Variants of a nanobody designed against the flagellar protein FliJ

Target, FliJ from Pseudomonadota: MNELPERRVLLARMEVAQAETQRHLGIIERQIAARAERLTITDRAKRRHHGRGASNWTNADERLFQEHVAELTLARRVEIDALTRKLERQDQAIAEFRSRQHAYAAWRSAAEAPGSSGCERNVRTLGADEEGSPV

Starting nanobody (VHH), numbered sequentially along the chain: EVQLVESGGGLVQPGGSLTLSCAASGSTIRYKLMAWYRQAPGKKRELVAGITRHGNTNYMDSVKGRFTISRDNAKNSVYLQMNSLRAEDTAVYYCAASNGLSPPRPPDYWGQGTLVTVSS

This is the structural model for those sequences.
Amino acid sequence: MNELPERRVLLARMEVAQAETQRHLGIIERQIAARAERLTITDRAKRRHHGRGASNWTNADERLFQEHVAELTLARRVEIDALTRKLERQDQAIAEFRSRQHAYAAWRSAAEAPGSSGCERNVRTLGADEEGSPV
Amino acid sequence: EVQLVESGGGLVQPGGSLTLSCAASGSTIRYKLMAWYRQAPGKKRELVAGITRHGNTNYMDSVKGRFTISRDNAKNSVYLQMNSLRAEDTAVYYCAASNGLSPPRPPDYWGQGTLVTVSS
């Protein structure tokens, strides 16, 4: 159960870095949506049937909006792809780190029998599989 | 990178239901847009349904209210629930994945397809 403080700090930093990557992708998503909406609104002048508010957003408007989203997304594909791949790598790294932390905690808990003194554990011996949570 | 394998296709009568599954491996789908396409004999492959990484869905008009796309990121899987099936729904159904924010054009990854036949 006891984890090394420096391992908790490292995990927290990994999680913060992933959150920043997610935020970056989210900003791009919002920029694309905002631009697509503006383009769609400009096209609404051709129809002259729109009032303000969501009640006048037609199926044709939605189709045109989605076409603009697709075009703008394609224009930024390299950036979006890079961020998506980075998120996937960060997700795997965090999962692997947590798995090693769990395995270490399980190993130490198994050694909790009387005389769990400073047995000669290798500081880097994290290869044992982790315990399940309910044990 | 990601490999997609569809299953659940088969022969079903008009008005029947079928659930297609898409199992992904090699990479997580959590951050990808996932979609189902279909291709009837002699026709172009067409987008049926898509689902964003945030869970927002879209459907082609002819399947709205009958088909439901869903994802389970923990199982790395995507599903298509097809209800009230019609003869015109007969096609090979493909799972597809993209890093895009809207239904793919074109998708980055394709499955091999699963055949759905709607016939009495």

All structures and binding changes were predicted computationally, and none was measured in the laboratory.

(1) Y31P replaced the binder's Tyr31, in CDR1, which hydrogen-bonded to target Gln18 and Asp91 and lay against Leu87, Glu88 and Asp91. Introduced into the starting design, it produced a large loss in predicted binding. The variant could not be placed reliably on FliJ. Proline has neither the aromatic ring nor the hydroxyl, and may also have distorted the loop.

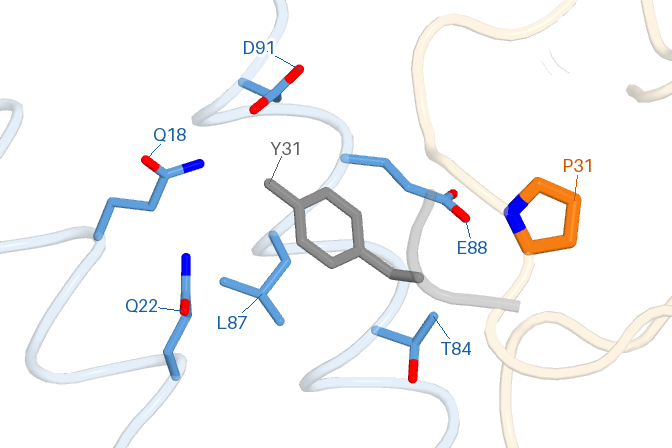
Y31P overlaid on the earlier pose near target Gln18, Leu87, Glu88 and Asp91, with the old side chain gray, the new one orange and target residues blue. Each close-up shows one of several predicted models, with close polar atoms joined by dashes; the text goes by what most predictions agree on, which may be fewer bonds.

(2) R105G replaced Arg105, a CDR3 residue with no consistent target contact. In a word, the prediction was better, and this variant became the current lead. Gly105 made no consistent contact either, so contacts did not explain the gain, although glycine may have let the loop settle more easily.

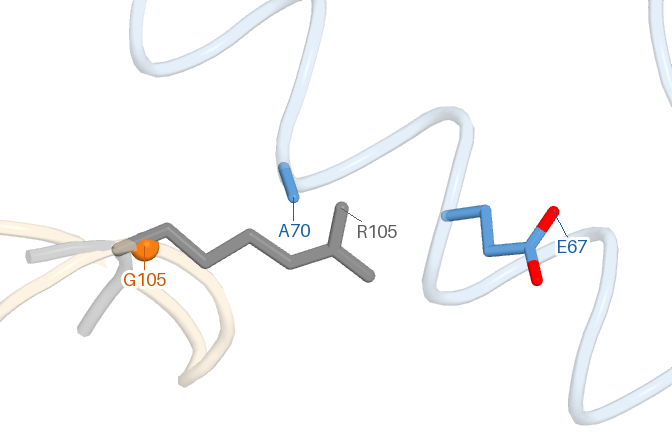
R105G with target Glu67 and Ala70.

(3) Y31M exchanged the binder tyrosine that bridged target Gln18 and Asp91 for methionine. Once it was introduced, the modelled interaction weakened sharply. No dependable binding orientation emerged, suggesting that a flexible hydrophobic chain could not stand in for the ring and its hydrogen bonds.

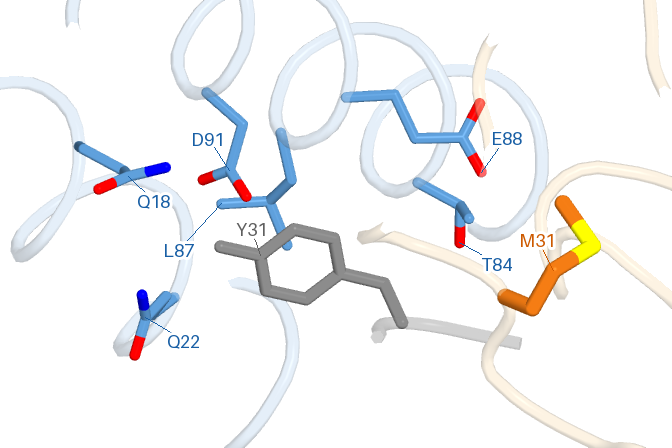
Y31M overlaid on the earlier pose near target Gln18, Leu87 and Asp91.

(4) Y31L put leucine in place of the same tyrosine, which rested on target Leu87. Relative to the current lead, it made the predicted interaction far weaker. The nanobody adopted a different pose, in which Leu31 had no stable partner. Hydrophobic bulk alone was apparently insufficient at this partly polar site.

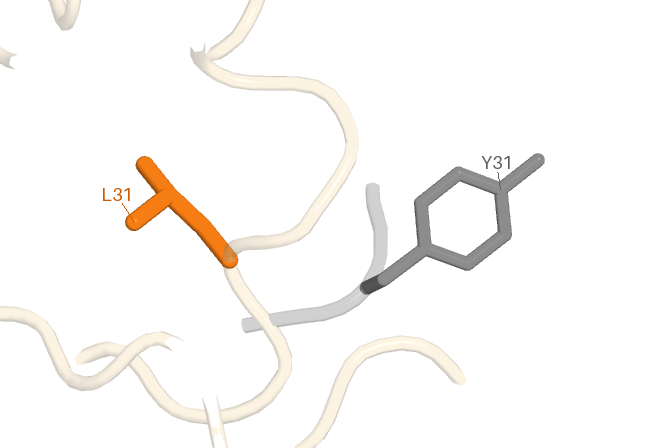
Y31L with the earlier binder overlaid on the variant's pose and no target residue near enough to draw.

(5) Y31L/R53Y replaced both Tyr31, the partner of target Gln18 and Asp91, and the CDR2 residue Arg53, which contacted target Leu25 and formed a salt bridge with Glu29. In the current lead, the pair produced a loss in computed binding. The pose changed, and neither new residue engaged FliJ consistently. The loss, probably due to the missing Tyr31, was smaller than with Y31L alone, for reasons the contacts did not reveal.

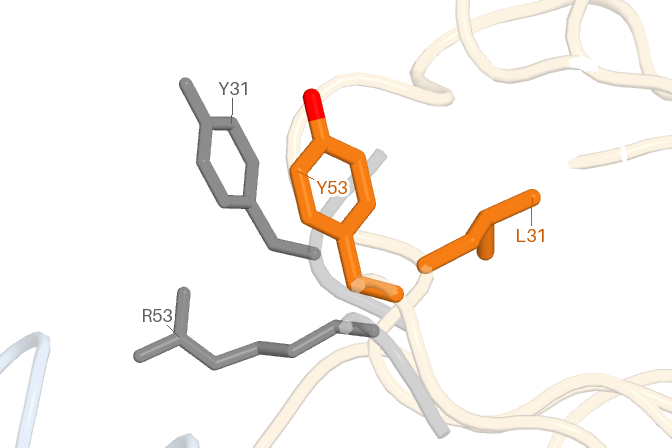
Y31L/R53Y with the earlier binder overlaid on the variant's pose and no target residue near enough to draw.

(6) L101F/D108L altered two CDR3 residues: Leu101, which sat against target Glu29, Thr73 and Ile80, and Asp108, which formed a salt bridge with target Arg77. The predicted result was better, and both replacements joined R105G in the current lead. Phe101 kept the leucine's contacts and also reached target Leu25, Ile28 and Ile32. Leu108 only grazed target Asp81, and the salt bridges made by binder residues 108 and 53 were lost. Fuller coverage of the hydrophobic patch plausibly outweighed these losses, although neither replacement was tested alone.

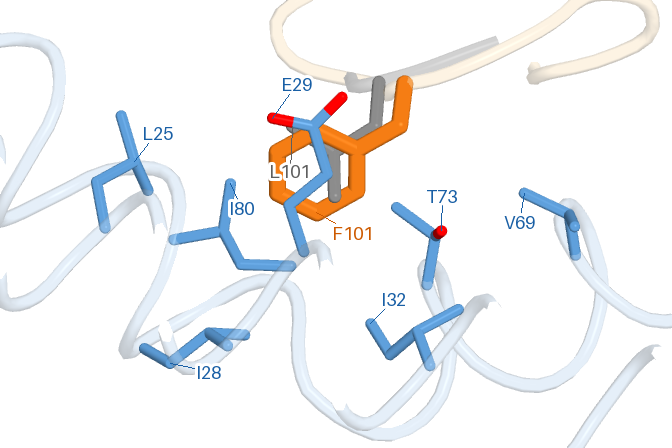
L101F with target Leu25, Ile28, Glu29, Ile32, Thr73 and Ile80.

(7) N99D/P103T replaced the binder's Asn99, which hydrogen-bonded to target Asp81 and packed against it and Thr84, and Pro103, which brushed target Gln66. With both introduced, the modelled interaction weakened greatly. No reliable complex was obtained. A negative charge beside target Asp81, the loss of proline's rigidity, or both could have been responsible.

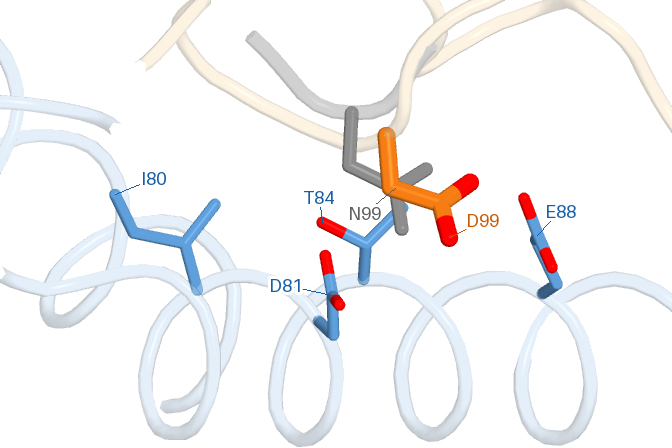
N99D overlaid on the earlier pose near target Asp81, Thr84 and Glu88.

(8) F101H replaced the binder phenylalanine that covered target Leu25, Ile28, Glu29, Ile32, Thr73 and Ile80. Compared with the current lead, it made the predicted interaction much weaker. His101 touched only target Val69, although binder Arg53 regained its salt bridge with Glu29. The smaller, polar ring was probably a poor match for this largely aliphatic surface.

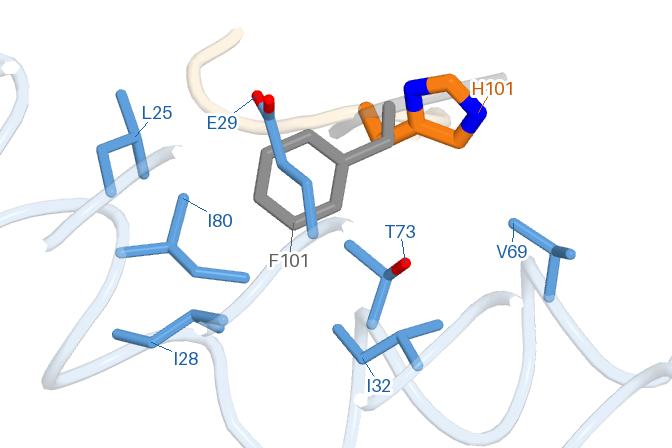
F101H with target Leu25, Ile28, Ile32, Val69 and Ile80.

(9) F101V substituted valine for the same phenylalanine on the target's hydrophobic patch. Introduced into the current lead, it reduced predicted binding, though less severely than histidine had. Val101 retained only the contact with target Glu29, and the binder's Arg53 salt bridge again returned. Valine seemed suitably nonpolar but too short to span the patch.

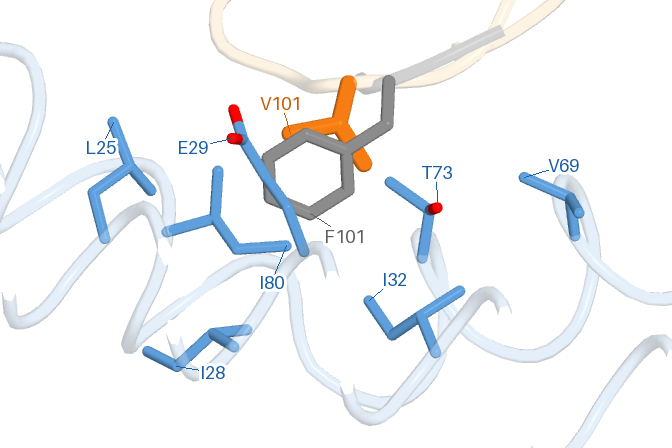
F101V with target Leu25, Glu29, Ile32, Thr73 and Ile80.

(10) Y31M was tested again, now in the lead carrying L101F/D108L, where Tyr31 still bonded to target Gln18 and Asp91. The prediction was, in short, far worse. Again no trustworthy pose was found, implying that the altered CDR3 could not compensate for the missing tyrosine.

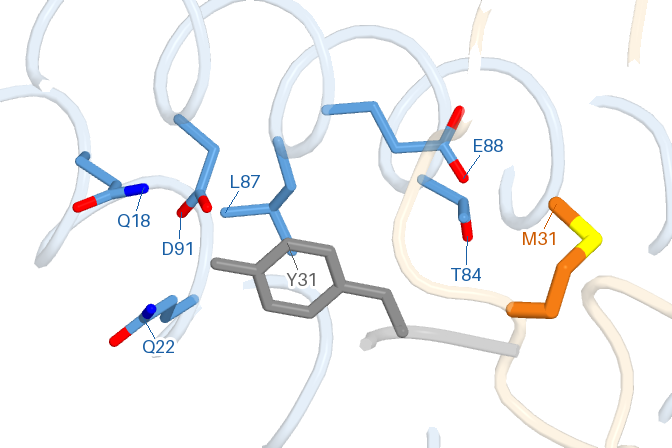
Y31M overlaid on the earlier pose near target Gln18, Leu87, Glu88 and Asp91.

(11) P104Y replaced the CDR3 residue Pro104, which made only glancing contact with target Gln66 and Ala70. Once it was introduced, the predicted interaction strengthened, and the replacement was carried forward. Tyr104 lay along target Arg63, Gln66 and Glu67, while binder Ser102 gained a hydrogen bond to the Gln66 backbone and packing against Val69 and Ala70. Binder Asn99 and Phe101 lost their packing against target Asp81 and Ile28, respectively. The ring probably extended the interface over long polar side chains, and removing proline may have helped Ser102 approach the helix.

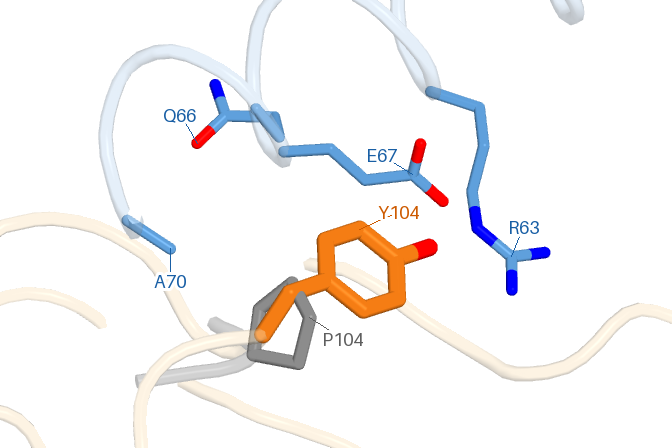
P104Y with target Arg63, Gln66, Glu67 and Ala70.

(12) N99D alone replaced the binder asparagine that hydrogen-bonded to target Asp81 and touched Thr84. Relative to the current lead, it made the computed interaction weaker. Asp99 kept the Thr84 contact and formed a salt bridge with target Arg85, but lost the hydrogen bond and sat close to Asp81 and Glu88. Repulsion from these carboxylates likely outweighed the new ion pair.

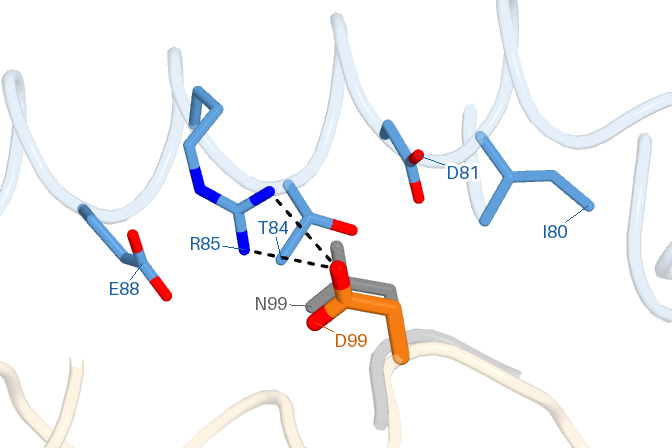
N99D with target Asp81, Thr84, Arg85 and Glu88.

(13) P106R replaced the binder's Pro106, which rested against target Leu74. It produced essentially no net change in predicted binding, and the current lead was retained. Arg106 found no lasting partner, suggesting that the Leu74 contact contributed little.

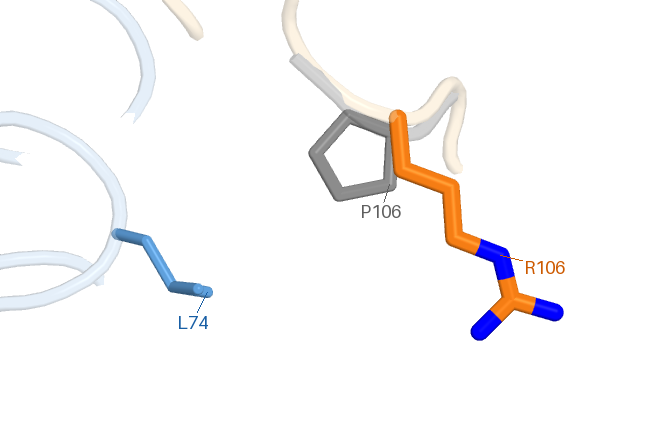
P106R with target Leu74.

(14) Y31Q put glutamine in place of binder Tyr31, which bonded to target Gln18 and Asp91 and packed against Leu87 and Asp91. Put simply, the prediction was far worse. The complex could not be modelled with confidence. Glutamine can form hydrogen bonds, but presumably lacked the reach and flat packing surface of tyrosine.

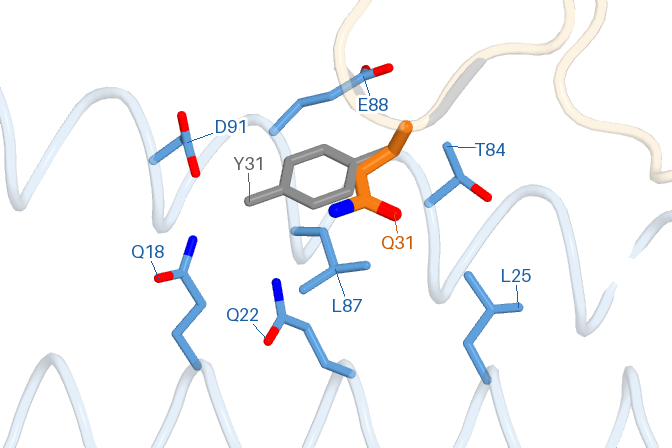
Y31Q overlaid on the earlier pose near target Gln18, Leu87 and Asp91.

(15) H54Y/G105W replaced His54 in CDR2, which hydrogen-bonded to target Glu29, and Gly105 in CDR3, which lightly touched target Ala70. Once the pair was introduced, the modelled interaction weakened greatly. Tyr54 preserved the Glu29 bond and Trp105 contacted target Leu74 and Arg77, but binder Tyr104 lost its contact with Glu67. Tryptophan's bulk may have shifted the loop, although the effects of the two replacements could not be separated.

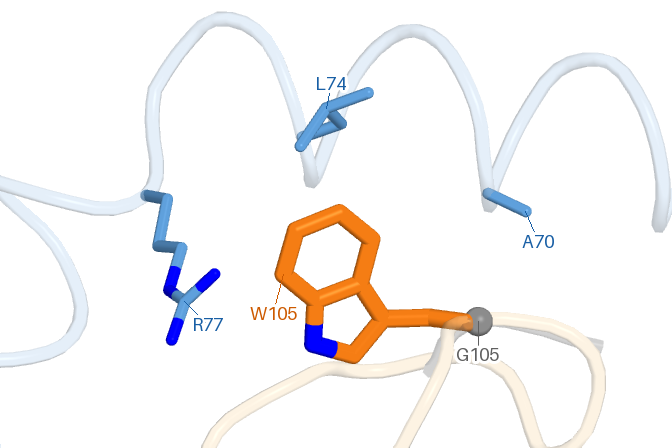
G105W with target Ala70, Leu74 and Arg77.

The best design was variant 11, which carried L101F/P104Y/R105G/D108L. Its interface was modelled with confidence, and its predicted binding was far better than that of the starting design.

Final sequence: EVQLVESGGGLVQPGGSLTLSCAASGSTIRYKLMAWYRQAPGKKRELVAGITRHGNTNYMDSVKGRFTISRDNAKNSVYLQMNSLRAEDTAVYYCAASNGFSPYGPPLYWGQGTLVTVSS

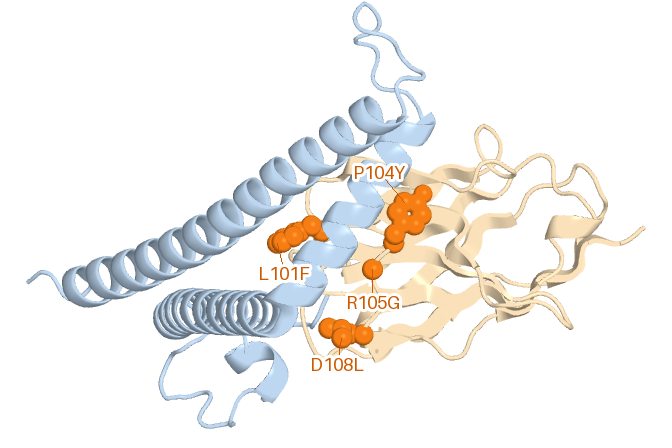
The final complex, with FliJ pale blue, the nanobody pale orange and side chains that differ from the start as orange spheres.

Overall, the predictions favored a binder that held the FliJ helices through aromatic residues. Position 31 needed tyrosine to bond with target Gln18 and Asp91 and cover Leu87; proline, methionine, leucine and glutamine all fared much worse. Position 101 suited a large nonpolar side chain against target Leu25, Ile32 and Ile80, with phenylalanine preferred to valine or histidine. Tyrosine at 104 extended the contact along target Arg63, Gln66 and Glu67. Polar contacts surrounded these anchors, including salt bridges from binder Arg30 and Lys32 to target Asp91 and Glu88, respectively, whose importance was not tested.

The predictions also favored neutral asparagine at binder position 99 and glycine over arginine at 105, while 106 tolerated arginine. They argued against losing Tyr31, placing a small or polar residue at 101, bringing a negative charge to 99 beside target Asp81 and Glu88 and, less certainly, adding bulk at 105.